Target, a bacterial HEAT repeat-containing protein (possibly a single domain of it): METAAIHEHVLRFQSPSSLEHEDVWQKLKPLGALVVPHFLEAYPKFRQARARVSLLFYATGFARISEEAFQLGVLGCKDRASLVRYRACGLLAYSLRPDALPTLHDLLTHTDKKTVEDAVAAMDAIRSGNYHYFIDRSHSGKTFWEVNRGDIPR

Starting binder, a nanobody (VHH): EVQLVESGGGLVKPGGSLRLSCAASGFSLSMNNMAWFRQAPGKEREFVSAIFFPFPTSYVDSVKGRFTISRDNAKNSLYLQMNSLRAEDTAVYYCAAAEPRASKPSEFDYWGQGTLVTVSS

In silico complex, binder last:
């Protein structure tokens, strides 16, 4: 798929239809991390929070292998929309990179309590070396999806 | 606006198989936490399986190796393949969805009406 075609598909994340967002991803998914620079370029141009959420959501799996994915997470932590900040915290948690900690720390003074909780959880996941702590925030091992040790991605 | 509709339940003999389906409308499965729960007569509703990208799929211990959760994002549908069924699997099975921040069963806001699975000779 050529660069111009990748760009055209990425613009379709601006659709109000979440089913269209999944259709776009099915077309882009075979390109792997090659899509991420296009997501980063598109992010500041997307006016709708749901469109920006899709960029962060679909980029999360590349946060350990793509510097652009990591930078998209850093950018998303500064977003005006709470759900975009949530997805950004999740992306940075998945990266397990300690150099995300200053960005997450800046969120601890945010007026939105949910954003503060998300940032605390992401920092905990990074410091613990375990992304699952972004979800299992009490470290119970007994969340309703019962995360097993062997299922933790490396 | 959000709807979850389960199907595929029925009567099956021990050792048999069933495939449950959950058709979702009004939202995208891929961006939400999706799970199967079940409720046996006279018992509390219990977790069966979940799919929560990018985490691996998860299962309650009693069904591991016998049940497989999956989804078809193009059809916006969730599935539960149930093999080697036992009498103890008899229950109403529910498809459920939660907002991205959910981490507990109490945080699942959307539920289907359920589909009955009966495992009996």

The site spans several target helices and a loop region between T143 and P153, and presents a mix of aromatic, aliphatic and polar side chains. Residues are numbered sequentially along each chain, without an antibody numbering scheme. All structures and outcomes are computed, so statements about binding describe the predicted quality of an interface and rest on no experiment. The starting nanobody, which the model cannot place on the target with confidence, is the first working design.

Trial 1 combines N33D in CDR1 with R101D in CDR3, and predicted binding is reduced. Both swaps add negative charge, and the second also removes a positive one. Neither design has a reliable pose, so contacts cannot explain the difference.

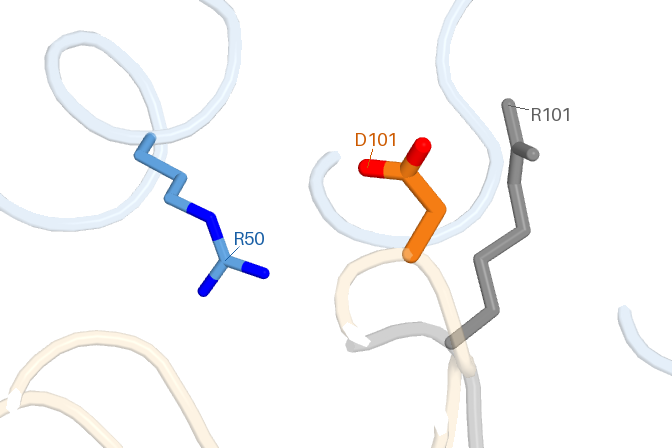
R101D near target R50, with the old binder laid onto the new pose; in close-ups the old side chain is gray, the new one orange and target residues blue. The close-ups each come from a single predicted structure, whose polar contacts are dashed; the text counts only contacts that most of the models share.

In trial 2, the CDR2 swap F55S leaves predicted binding essentially unchanged. The small, polar serine that replaces the aromatic ring finds no lasting partner on the target, and the working design keeps F55.

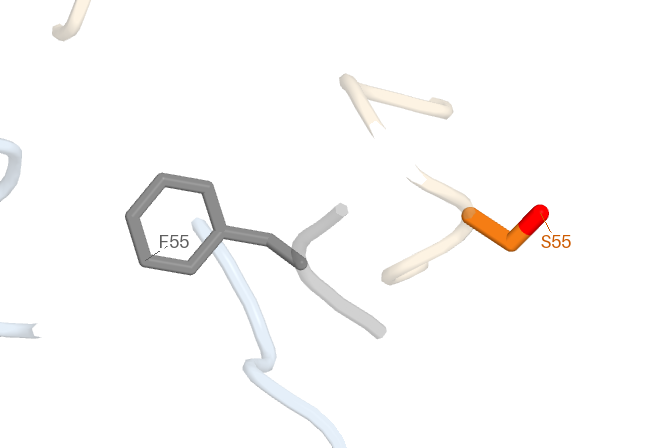
F55S, with the old binder laid onto the new pose and no target residue near enough to draw.

Trial 3 makes A102M and P105W in CDR3, and predicted affinity stays about level. Two bulkier hydrophobic side chains leave the placement as uncertain as before, and neither is kept.

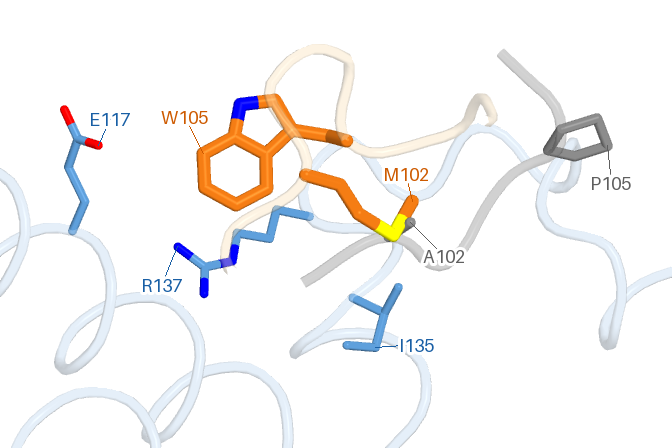
P105W and A102M with target E117, I135 and R137, the old binder superposed on the new pose.

Trial 4 pairs F55I with R101D and is predicted to weaken binding. No dependable contacts are available. Sharing R101D with trial 1 makes the charge reversal a suspect, although neither trial isolates it.

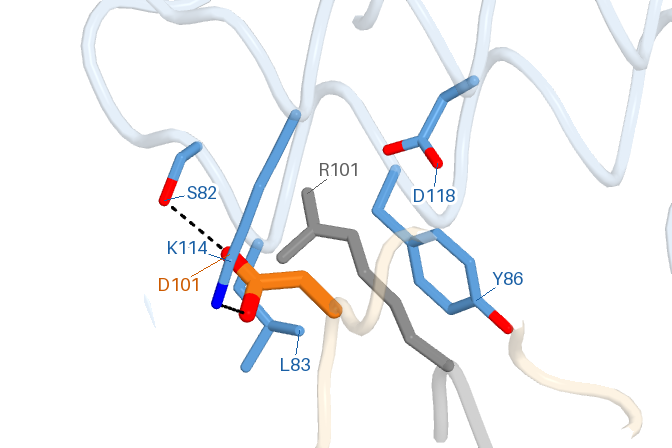
R101D with target S82, L83, Y86, K114 and D118.

With F52H in CDR2 and R101T, the trial 5 variant is less likely to bind, by the model. One swap makes a ring more polar and the other trades a long cation for a short neutral group. The pose remains unresolved, and their effects cannot be separated.

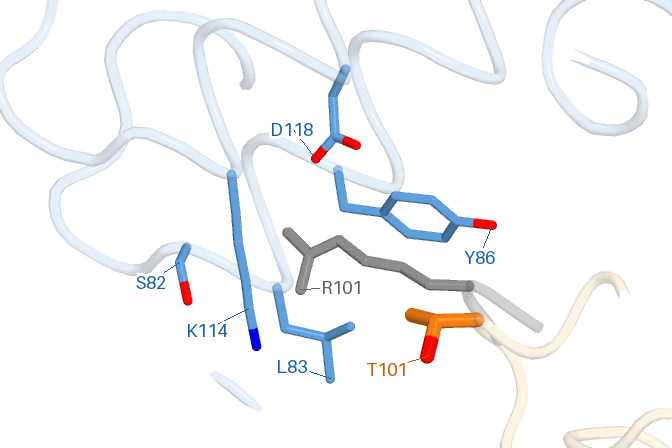
R101T with target S82, L83, Y86, K114 and D118.

Trial 6, F52P, has little effect on predicted binding. Proline removes the aromatic ring and constrains the backbone, but comparing two uncertain complexes says little about what this position needs. F52 stays.

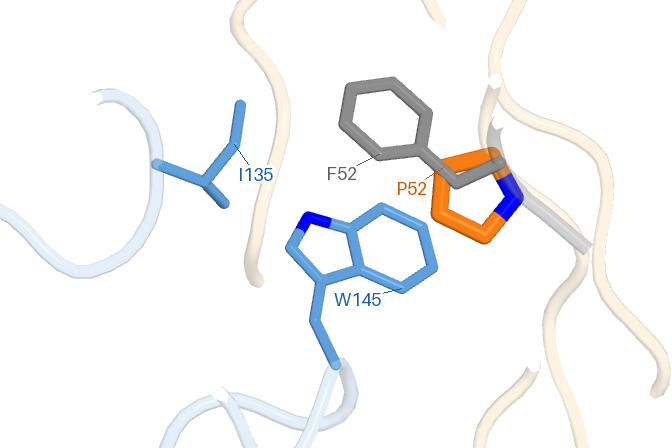
F52P beside target I135 and W145.

In trial 7, R101L alone is predicted to impair binding. There are again no trustworthy contacts, but the result suggests that a hydrophobic chain cannot substitute for arginine's charge or reach. The starting nanobody remains the working design.

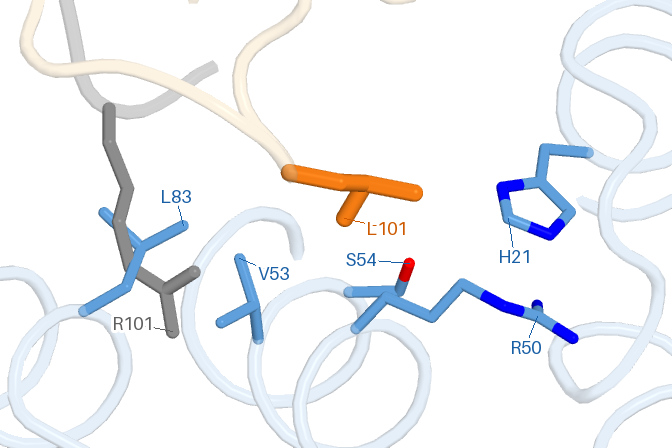
R101L with target H21, R50, V53, S54 and L83, the old binder laid onto the new pose.

Trial 8 introduces S28A and S30T in CDR1, and predicted affinity increases. The nanobody now adopts a defined pose. Its A28 rests against target S18 and L19, with a backbone hydrogen bond to S18, while T30 touches target E22 and hydrogen-bonds to it. Alanine may suit the nonpolar L19 better than serine does, though this trial alone cannot apportion the gain. Both swaps enter the working design.

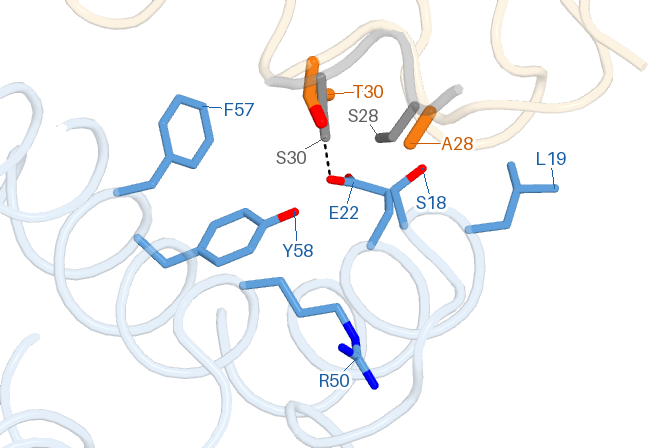
S30T and S28A with target S18, L19, E22, R50, F57 and Y58.

Trial 9 repeats F52P on this background, and predicted binding is reduced. Binder F52 lies against target I135 and F144, and with proline the defined pose is lost. Removing that hydrophobic contact probably costs more than in trial 6 because there is now a settled interface to disrupt.

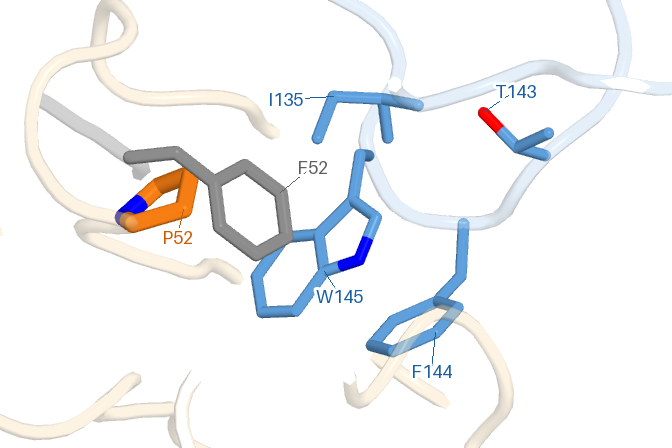
F52P with target I135, T143, F144 and W145.

Trial 10, F27W in CDR1 together with F52E, is predicted to weaken binding greatly. In the working design, F27 only grazes target S18 and L19, whereas F52 covers target I135 and F144. The variant cannot be placed reliably. A carboxylate on that hydrophobic patch is a plausible cause, but the larger tryptophan may contribute.

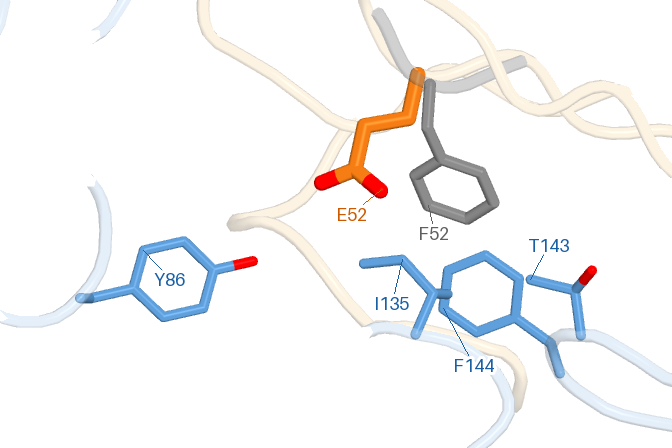
F52E with target Y86, I135, T143 and F144, the variant laid onto the working design's pose.

In trial 11, F52Y and R101H make the nanobody less likely to bind, by the model. Binder R101 runs along target Y86 and K114 and forms a salt bridge with D118, which a shorter, mostly neutral histidine is unlikely to reproduce. Tyrosine also brings a hydroxyl to the nonpolar surroundings of binder position 52. With no settled pose for the variant, either swap could be responsible.

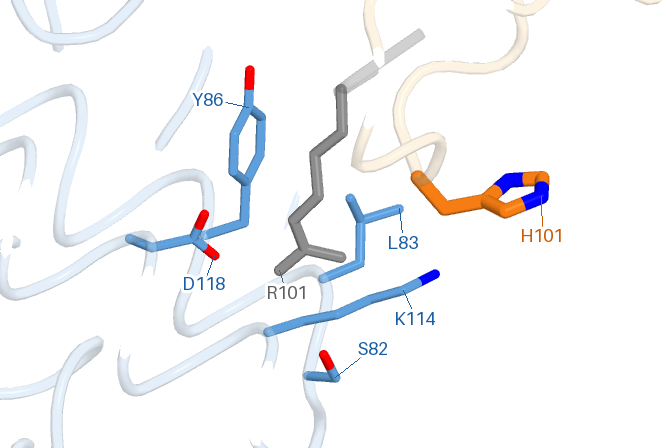
R101H with target S82, L83, Y86, K114 and D118, the variant superposed on the working design's pose.

Trial 12 makes R101G alone, and predicted affinity decreases sharply. Glycine has no side chain to pair with target D118 or lie along Y86 and K114, and it may also loosen CDR3. The pose becomes uncertain, consistent with arginine acting as an anchor. The working design is still that of trial 8.

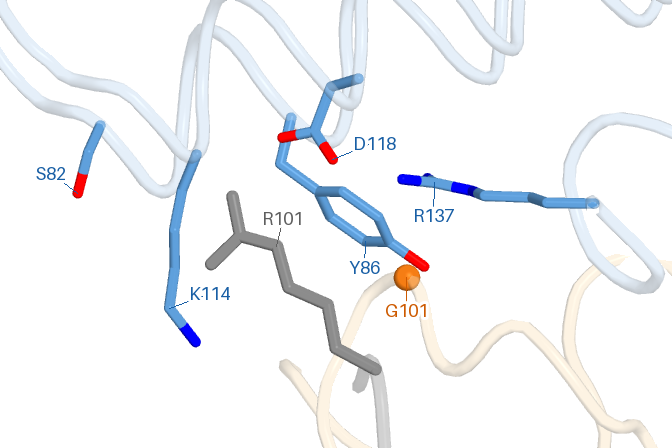
R101G with target S82, Y86, K114, D118 and R137.

Trial 13, N33I in CDR1, is predicted to improve binding. Asparagine only brushes target F144, whereas isoleucine packs against it. A nonpolar side chain probably suits this aromatic surface well enough to outweigh a lost contact between binder P56 and target Y131. I33 is carried forward.

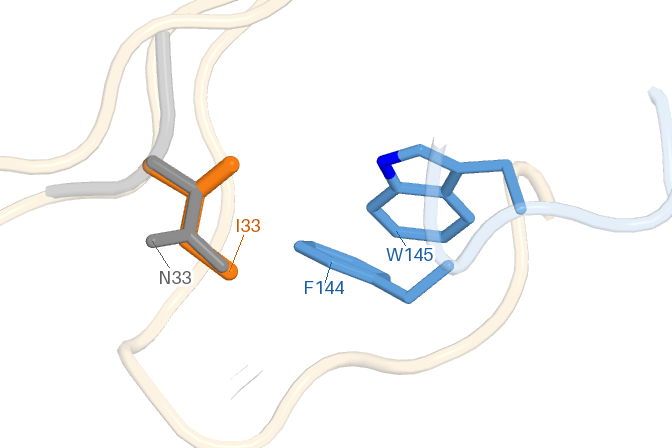
N33I beside target F144 and W145.

In trial 14, T30S restores the starting serine, and predicted binding is improved. The hydrogen bond to target E22 survives, threonine's packing against E22 and F57 disappears, and binder I33 now also reaches target W145. The hydroxyl appears sufficient here, and dropping the methyl may let CDR1 settle differently. This also points to S28A as the likelier source of the gain in trial 8. S30 joins the working design.

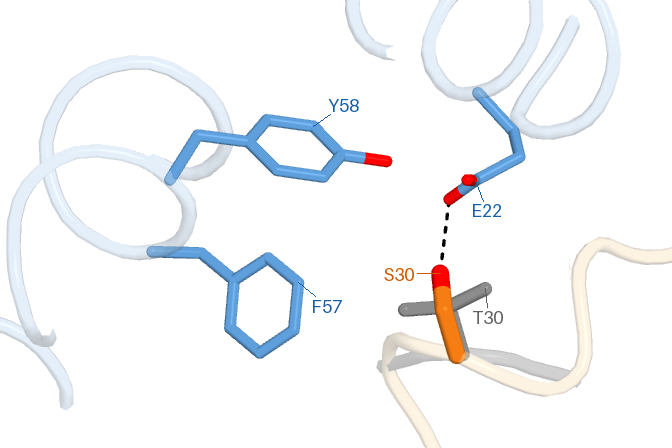
T30S with target E22, F57 and Y58.

Trial 15, the CDR2 swap F53G, is predicted to impair binding severely. The phenylalanine ring sits against target F57, which glycine scarcely reaches, and binder framework residue F47 also loses contact with target T143. Lost aromatic packing and a more flexible loop are both plausible causes, and F53 is retained.

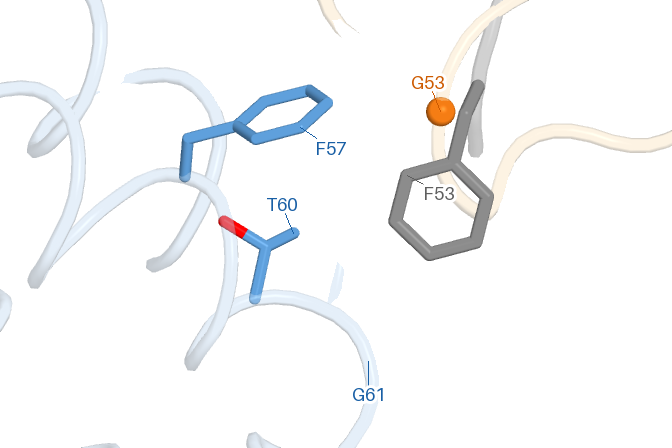
F53G with target F57, T60 and G61.

Trial 16 combines I33N with P56H in CDR2, and predicted affinity decreases. Asparagine keeps the contact with target W145 but gives up F144, while histidine meets target Y131 and H132 as proline does. Nearby contacts shift: binder F52 gains target W145, target T60 passes from binder P54 to F53, and target Y131 from binder F55 to P54. Binder F47 also leaves target T143. Trial 13 suggests that losing isoleucine accounts for at least part of the decline, and neither swap is kept.

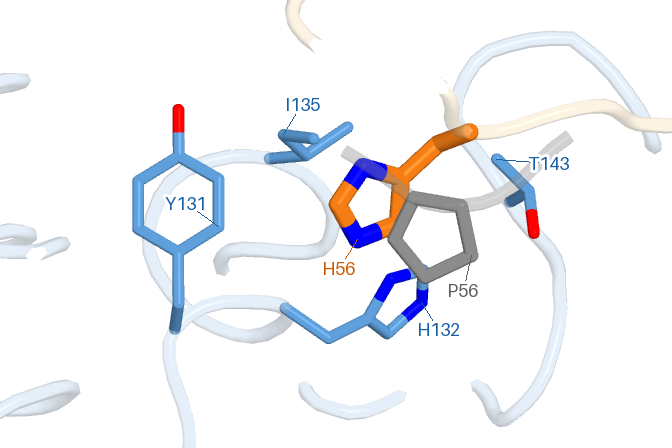
P56H with target Y131, H132, I135 and T143.

In trial 17, A50V and T57N, both in CDR2, are predicted to strengthen binding. Alanine and valine both touch target W145, while neither threonine nor asparagine at binder position 57 holds a persistent target contact. Valine may fill the space beside the indole more fully, but the contact partners are unchanged and neither swap is tested alone. Both are kept.

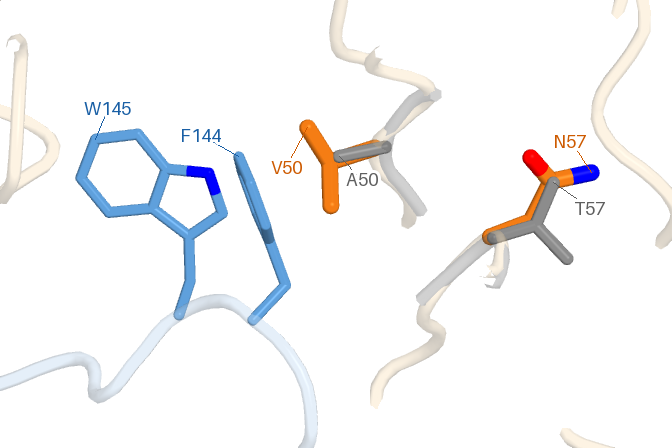
A50V and T57N with target F144 and W145.

The best design in the series is that of trial 17. It differs from the start by S28A, N33I, A50V and T57N, and its predicted binding is greatly improved, with a confidently modelled interface.

Its sequence is: EVQLVESGGGLVKPGGSLRLSCAASGFALSMNIMAWFRQAPGKEREFVSVIFFPFPNSYVDSVKGRFTISRDNAKNSLYLQMNSLRAEDTAVYYCAAAEPRASKPSEFDYWGQGTLVTVSS

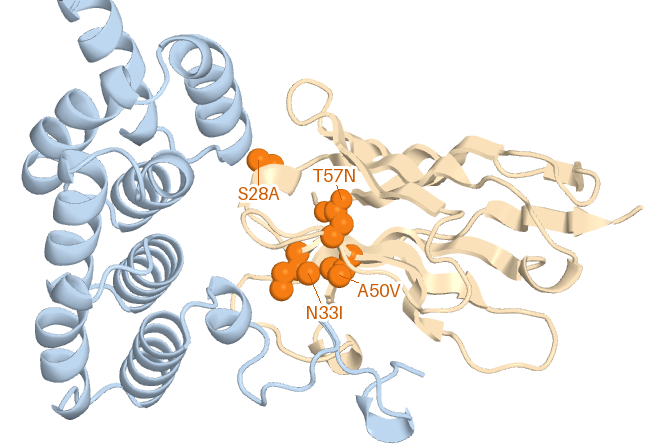
The whole final complex, with the target pale blue, the binder pale orange and side chains that differ from the start as orange spheres.

The predictions favor a binder that covers the target's aromatic surfaces with nonpolar side chains. Around target F144 and W145, this means isoleucine at binder position 33, phenylalanine at 52 and a compact aliphatic residue such as valine at 50, supported by F47, P105 and F108. Target F57 is met by the ring of binder F53, alongside M31. Binder P54, F55 and P56 cover the region around target Y131, although the trials do not establish which side chains are best there.

The favored polar contacts come from arginine at binder position 101, which pairs with target D118 and hydrogen-bonds to S82, and from serine at 30, which bonds to target E22. Nearby, alanine at binder position 28 fits against target S18 and L19. The predictions argue against replacing R101, removing the ring at binder position 52 or 53, putting asparagine back at 33, or enlarging S30 to threonine. Polar replacements for F52 also appear unfavorable, though they are only tested alongside other swaps.